Substitutions in a minibinder directed at NusA

The binder covered a mostly helical surface of the probable transcription termination protein NusA, where nonpolar side chains from two stretches of the target lay among polar and charged ones. The binder was a helical protein of 63 residues. All structures and binding effects described here were predicted by computation, and none was measured in a laboratory.

Target sequence: MSSGIKFTSHEMRYIALFESITGATVKDCIVNDDSGRIIFVVKEGNIGMAIGRRGKNIHLLEKMTGKKHEVIEHSENPAQFIKNALKPARVNEIRITERPDGKTIAVVSVNPKDKGVAIGKNGRNAERIRFLAKRYFQIQNVSIM

Starting binder sequence: RRRRRDDDDEDARILYAMAQFLGMPPADAEELIALYRNADDDDAFRETLDYLFRYRERMAARA

Folding the sequences together gives this model.
């Protein structure tokens, strides 16, 4: 995970509950009080533990906190991370390239039937992925095709 | 026989974490967990969980 991530007491409260219920290790926690959503980035290999059978852990967490829980599996590989963040959309290809100005971008090809899922309602999932890719890997833009 | 005790320890940890999340004083949370462990019935976890959800509602209503 990128260095310099610091958690406030606000985030630590949600992290403590999440780790206790799921057993998973949290790498990052982003709370959006305006939308009532929390993004958890969990240690590689911990995604199944975090969600639980049929999503039971997430359902319990959402009921107790009143907030939607979005869980993404961490990866040190940028392409793999973006693929993880796009689940359950089926990814055909991810190309990470450097533009002439030196900035890095990602172009993602998804199964056409899954494009709606990949982008999300009102583009929300695409925006989330762009935010996280920039935050962890300094990827300036993610284009989902 | 021994399998249930392992599950009870994990369940107790979960219940305690919820009590902490709700701001329950540590002494009250510890007492709640002691009551849970001593209940020794199949419904103890569900009943304790129901109590915590009602506690959540009471605290929200008082705010």

At the outset, the binder's first helix lay against target R13, Y14, L17, I21, L60, M64 and T65, and its third helix against target L60, K63 and M64. Each candidate was made from, and compared with, the best design so far, called the template. All substitutions refer to the binder.

Candidate 1 combined Y16->R in the first helix with Y36->F in the second. Neither tyrosine had a steady contact with the target. The variant was predicted to bind about as strongly as the template. The new side chains also stayed clear of the target, and the pair was not kept.

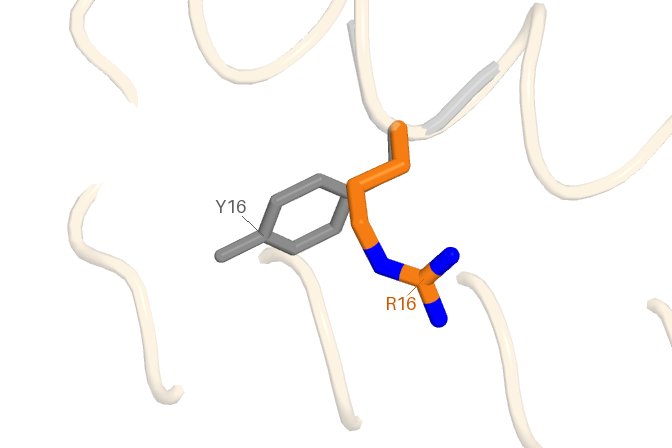
Binder Y16->R, with the old side chain in gray and the new one in orange; target residues, blue in these close-ups, are too distant to be drawn here. In every panel, a dashed line is a polar contact in that particular model; some don't hold up in repeat predictions, and the text doesn't count them.

Candidate 2 carried I14->R in the first helix, where the isoleucine had packed against target I21. With this substitution, the binder formed a stronger predicted interaction than the template did. The arginine still rested on target I21 and added a hydrogen bond to its backbone. The likely explanation was that its long aliphatic stem preserved the nonpolar contact while its guanidinium group reached a polar partner. This candidate became the template.

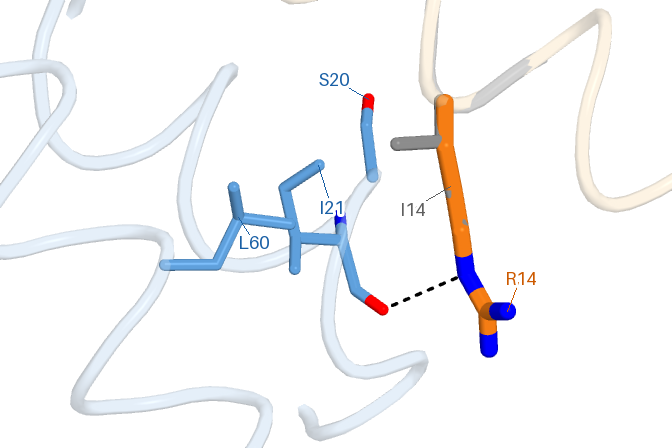
Binder I14->R, shown with target S20, I21 and L60.

Candidate 3 paired R14->L with F21->M, both in the first helix. The arginine had packed on and hydrogen-bonded to target I21. The phenylalanine had nestled among target R13, Y14, L17, M64 and T65, with a backbone hydrogen bond to target R13. Predicted binding deteriorated sharply, and the binder could no longer be placed reliably on the target. Leucine has no side-chain hydrogen-bond donor and methionine lacks a broad, rigid ring, so either change could have contributed. Both were discarded.

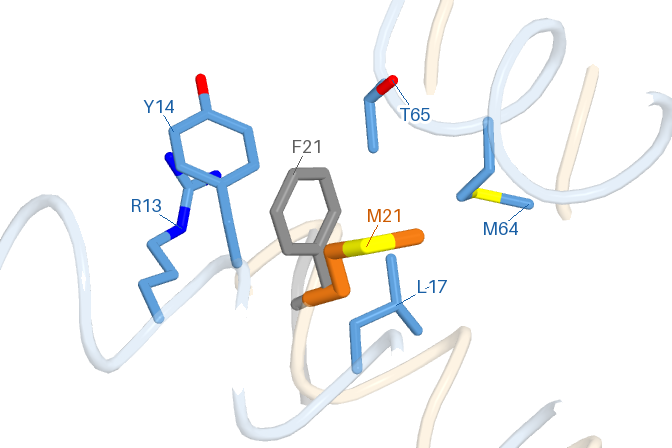
Binder F21->M, overlaid on the template's pose, with target R13, Y14, L17, M64 and T65.

Candidate 4 introduced A17->G in the first helix, where the alanine had only grazed target L17 and S20. On its own, this substitution gave tighter predicted binding than the template. The glycine made similarly faint contact, but neighboring binder M18 now packed against target L17. Glycine usually costs helix stability, yet removing the methyl group here may have let the helix settle more snugly against the target. The substitution was carried forward.

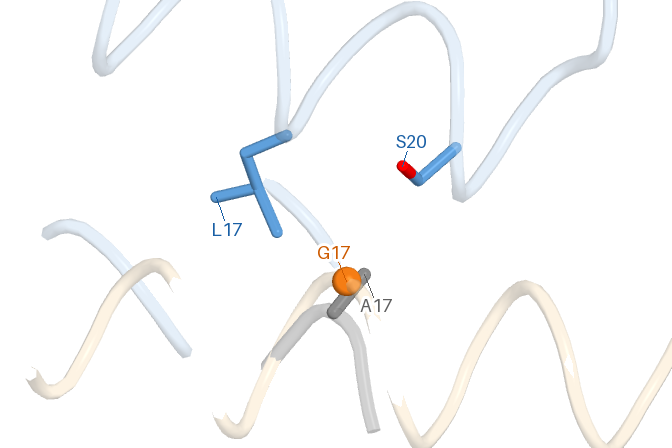
Binder A17->G, shown with target L17 and S20.

Candidate 5 carried L22->I at the end of the first helix, where the leucine had packed against target M64. The predicted binding outlook was strongly negative. The isoleucine scarcely reached target M64. Although the two residues are isomers, isoleucine branches closer to the backbone, and it probably could not put its bulk where the target methionine lay. Leucine was retained.

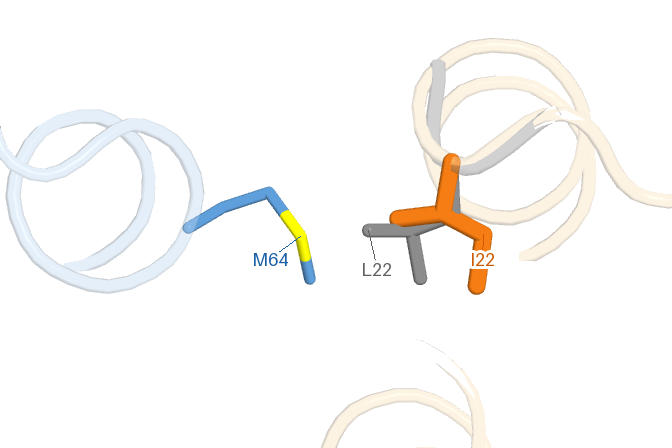
Binder L22->I, shown with target M64.

Candidate 6 altered the first helix with R13->T, M18->S, F21->M and L22->F. Binder R13 had packed on target S20 and hydrogen-bonded to its backbone, and binder M18 had contacted target L17, I21, L60 and M64. Binder F21 had occupied the site spanning target Y14 and T65, while binder L22 had leaned on target M64. The variant was predicted to bind far less strongly than the template, and no dependable arrangement of the complex emerged. Shortening or reshaping so much of the binding face plausibly destroyed its fit, although no single substitution could be blamed. The template was unchanged.

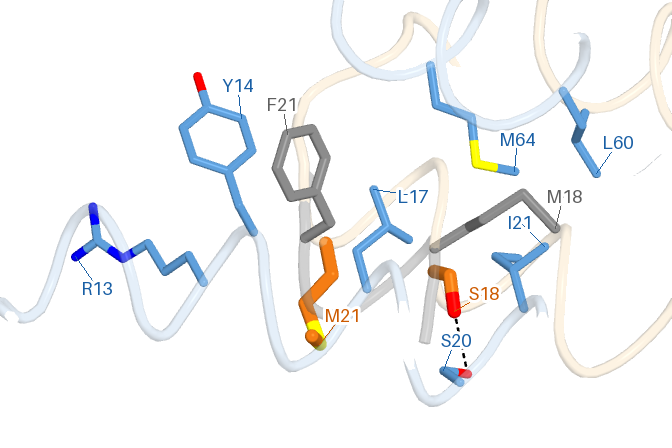
Binder F21->M and M18->S, shown with target R13, Y14, L17, S20, I21, L60 and M64.

Candidate 7 introduced R5->P near the start of the first helix, at a position with no lasting target contact. Its predicted interaction with the target roughly matched that of the template. The proline made no contact either. Proline disrupts the middle of a helix but is often tolerated near its beginning, which may explain the indifference. It was not adopted.

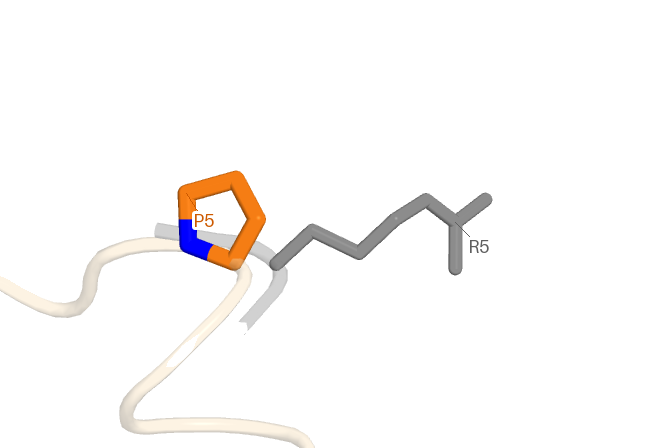
Binder R5->P, with no target residue near enough to be drawn.

Candidate 8 carried F21->E alone, replacing the ring that had lain against target R13, Y14, L17, M64 and T65. Predicted binding deteriorated severely, leaving the binder without a well-defined position. Despite the positive charge of nearby target R13, the site appeared to need nonpolar bulk, and a carboxylate would be costly to bury beside leucine and methionine. The substitution was rejected.

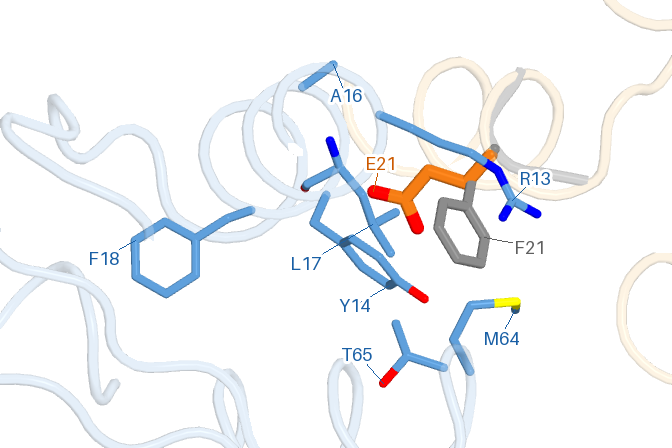
Binder F21->E, overlaid on the template's pose, with target R13, Y14, A16, L17, F18, M64 and T65.

Candidate 9 combined F21->Y with F53->S and R56->D in the third helix. Binder F21 had held its usual site, and binder F53 had covered target L60, K63 and M64. Binder R56 had packed on target M64 and hydrogen-bonded to the backbone of target K63 and M64. This variant was expected to bind far less tightly than the template, and its placement was unreliable. Serine offered little surface, aspartate could not donate the arginine's hydrogen bonds, and tyrosine brought a hydroxyl to a largely nonpolar site. Their separate effects were unresolved, and none was kept.

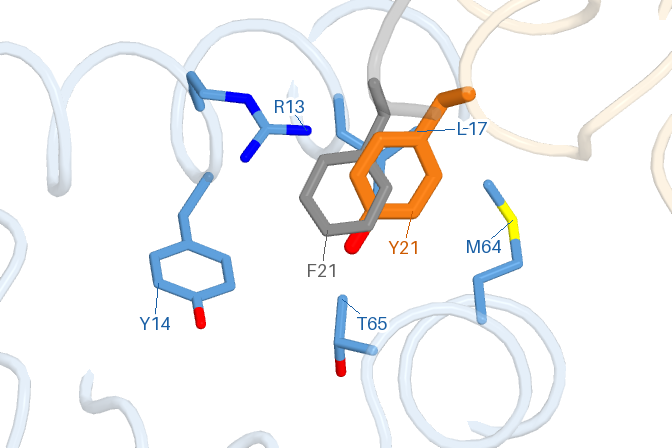
Binder F21->Y, shown with target R13, Y14, L17, M64 and T65.

Candidate 10 introduced G17->R, where the glycine had lightly brushed target L17 and S20. The computed outlook for binding was strongly negative. The arginine packed against target A16, L17 and S20, and binder R14 gained a hydrogen bond to the backbone of target S20. However, binder R13 lost its own bond to that backbone, and binder M18 lost contact with target L17. The large side chain probably acted as a wedge that displaced its neighbors, in keeping with the earlier preference for glycine over alanine. Glycine remained in the template.

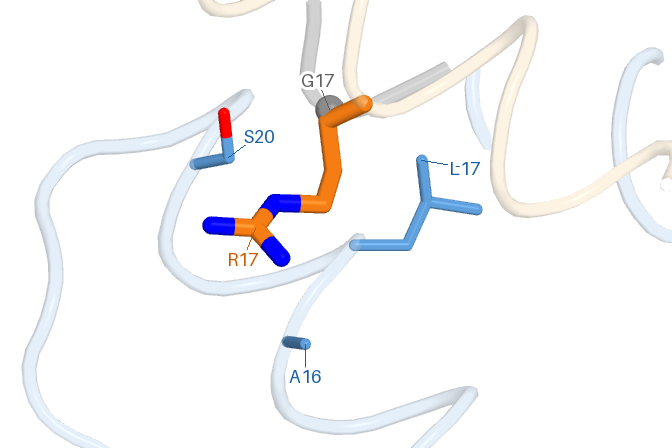
Binder G17->R, shown with target A16, L17 and S20.

Candidate 11 carried E10->K in the first helix and P26->Q, D28->E and A29->T in the second. None of the original residues touched the target consistently. The variant was predicted to bind more strongly than the template. The replacements were equally out of contact, so the interface did not explain the gain, although an effect on the binder's fold or charge was conceivable. The whole set entered the template.

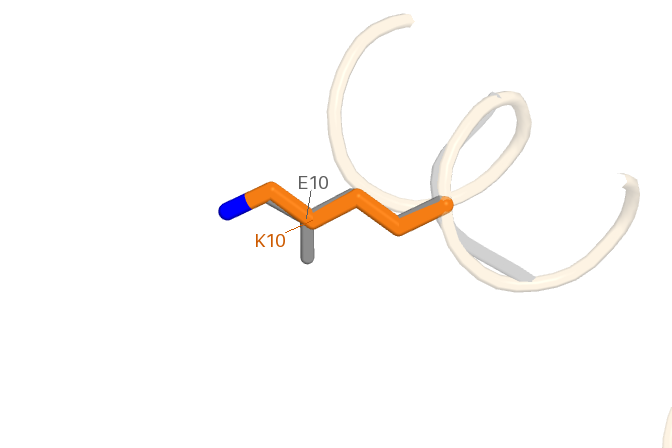
Binder E10->K, with no target residue near enough to be drawn.

Candidate 12 combined R13->A, F21->M and R56->I. Binder R13 had packed on and hydrogen-bonded to target S20, binder F21 had sat among target R13, Y14, L17, M64 and T65, and binder R56 had rested on target M64. The modelled interaction was much weaker than that of the template, with no trustworthy binding geometry. Every candidate containing F21->M had fared this way, but each had also carried other interface changes, so the methionine's own effect remained unknown. The set was discarded.

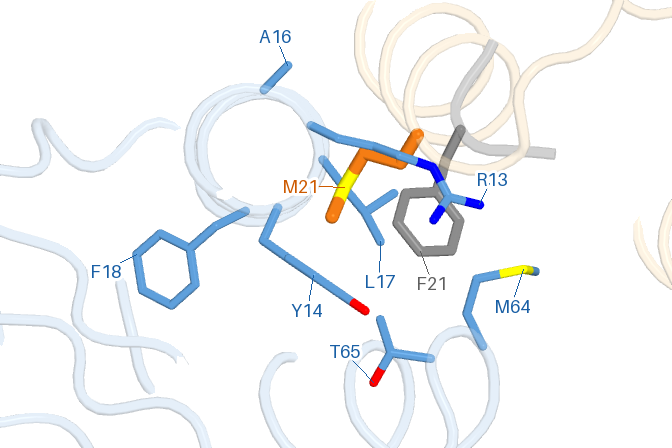
Binder F21->M, overlaid on the template's pose, with target R13, Y14, A16, L17, F18, M64 and T65.

Candidate 13 carried only R56->Y, at the third-helix position that had packed against target M64. Predicted binding deteriorated greatly, and the binder lost its defined placement. A flexible arginine could lie along the methionine and, in some models, reach the target backbone, whereas a rigid aromatic ring probably could not adapt in the same way. The loss of positive charge may also have mattered. Arginine was retained.

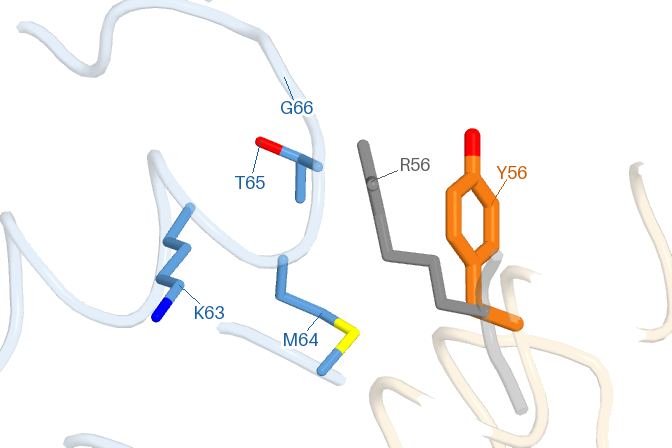
Binder R56->Y, overlaid on the template's pose, with target K63, M64, T65 and G66.

Candidate 14 paired D8->E with Y16->R, both at first-helix positions lacking steady target contact. Together they gave tighter expected binding than the template. Neither new residue engaged the target, leaving the gain unexplained by contacts. Y16->R had also appeared in the neutral candidate 1, but with a different partner and template, so the credit could not be assigned to D8->E alone. Both were carried forward.

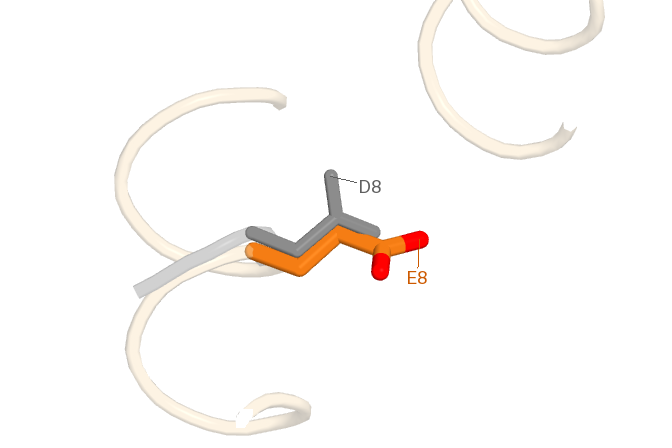
Binder D8->E, with no target residue near enough to be drawn.

Candidate 15 introduced R37->K in the second helix and A39->N in the following loop, both away from the interface. The predicted binding outlook was essentially neutral. The new residues likewise made no sustained contact, consistent with mild changes on a part of the binder that the target did not use. The template stayed as it was.

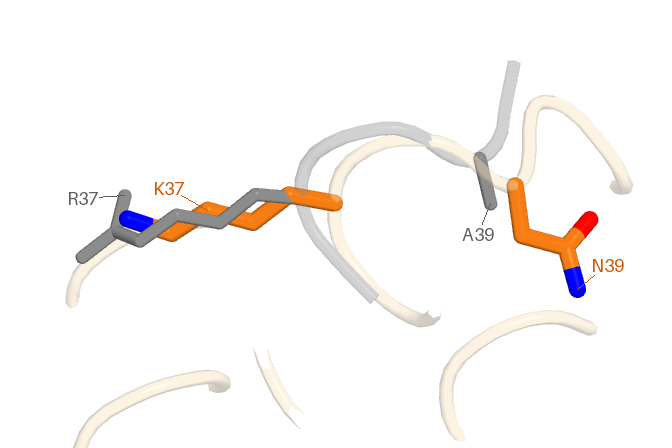
Binder R37->K and A39->N, with no target residue near enough to be drawn.

Candidate 16 carried F21->L alone, at the position surrounded by target R13, Y14, L17, M64 and T65. The variant was predicted to bind far less strongly than the template, and no convincing complex was obtained. Because leucine is also nonpolar, hydrophobicity alone appeared insufficient. The site probably required the size and flat shape of the phenyl ring, and phenylalanine was retained.

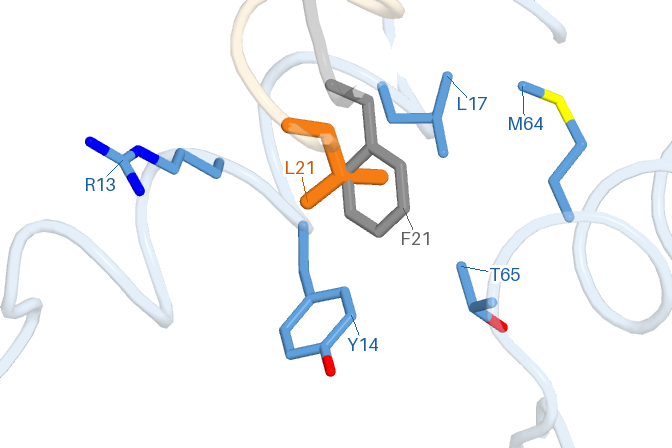
Binder F21->L, shown with target R13, Y14, L17, M64 and T65.

Candidate 17 combined R14->I, E28->D, T29->A and F53->Y. Binder R14 had packed on target I21 and bonded to its backbone, binder F53 had covered target L60, K63 and M64, and the other two residues had made no steady contact. The predicted interaction was weaker than that of the template. Binder I14 kept the packing but lacked the hydrogen bond, and binder Y53 touched target K63 and M64 but not L60. Binder L49 also lost target L60 and binder M18 lost target L17, although binder R56 gained contact with target M64. The missing bond and poorer coverage of the target leucines were plausible causes, but could not be separated from the reversions at binder positions 28 and 29. The set was not kept.

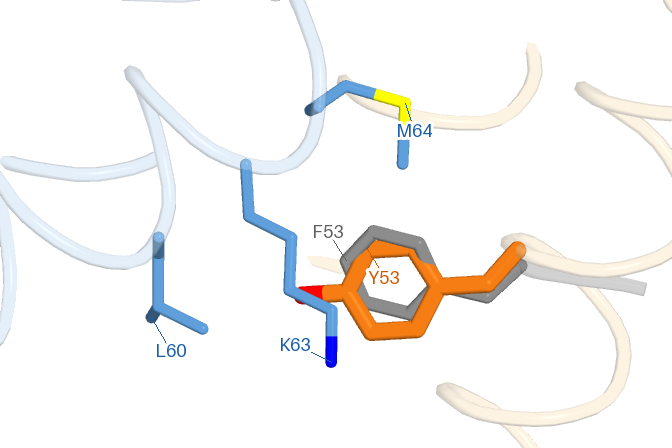
Binder F53->Y, shown with target L60, K63 and M64.

Candidate 18 introduced L15->I, I33->V and E57->D, one in each helix, at positions with no persistent target contact. Predicted binding improved. The new residues remained out of contact, but binder R56, adjacent to position 57, packed against target M64, a contact absent from the template's model. A small adjustment within the helical bundle may have been responsible, though no substitution was tested separately. The set was adopted.

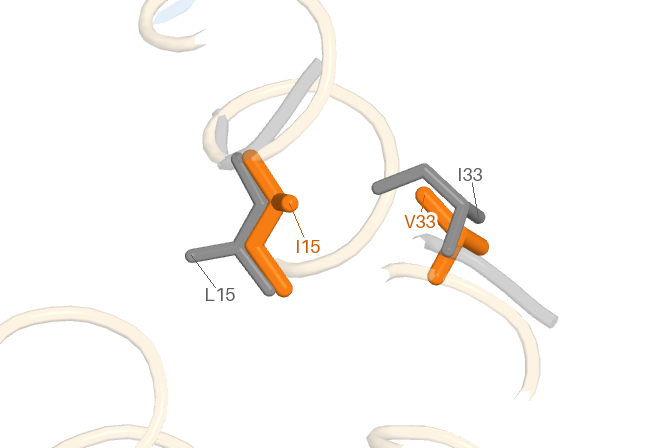
Binder L15->I and I33->V, with no target residue near enough to be drawn.

Candidate 18 was the best design overall. It was predicted to bind far better than the starting design, with a confidently modelled interface. It had accumulated D8->E, E10->K, I14->R, L15->I, Y16->R, A17->G, P26->Q, D28->E, A29->T, I33->V and E57->D.

Final binder sequence: RRRRRDDEDKDARRIRGMAQFLGMPQAETEELVALYRNADDDDAFRETLDYLFRYRDRMAARA

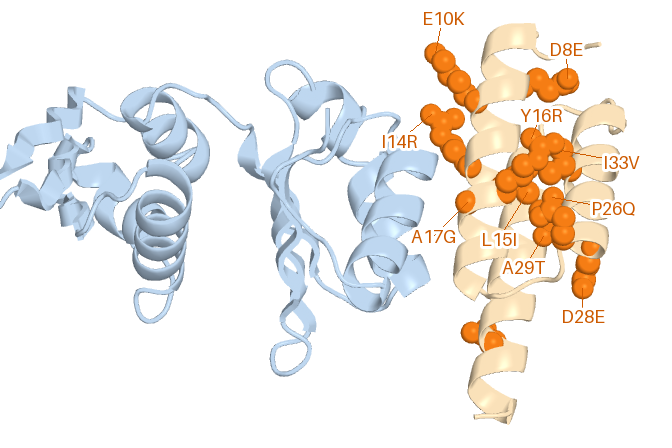
The final complex, with the target in pale blue, the binder in pale orange and side chains that differ from the start as orange spheres.

For this target, the predictions favored a closely fitted nonpolar core on the binder. Its anchor was phenylalanine at position 21, against target R13, Y14, L17, M64 and T65, supported by leucine at position 22 on target M64. Binder M18 bridged target L17, I21, L60 and M64, while binder L49 met target L60 and binder F53 covered target L60, K63 and M64. These last three were never varied alone, so their exact requirements were less certain.

Around that core, the predictions favored long, flexible hydrogen-bond donors and room for a close approach. Binder R13, R14 and R56 packed against the target and bonded to the backbone of target S20, I21 and K63, respectively, with single substitutions supporting arginine at positions 14 and 56. Binder position 17 did best as glycine. The changes to avoid, according to the predictions, were a bulky residue at binder position 17, a charged or smaller aliphatic residue at 21, branching near the backbone at 22 and an aromatic ring at 56.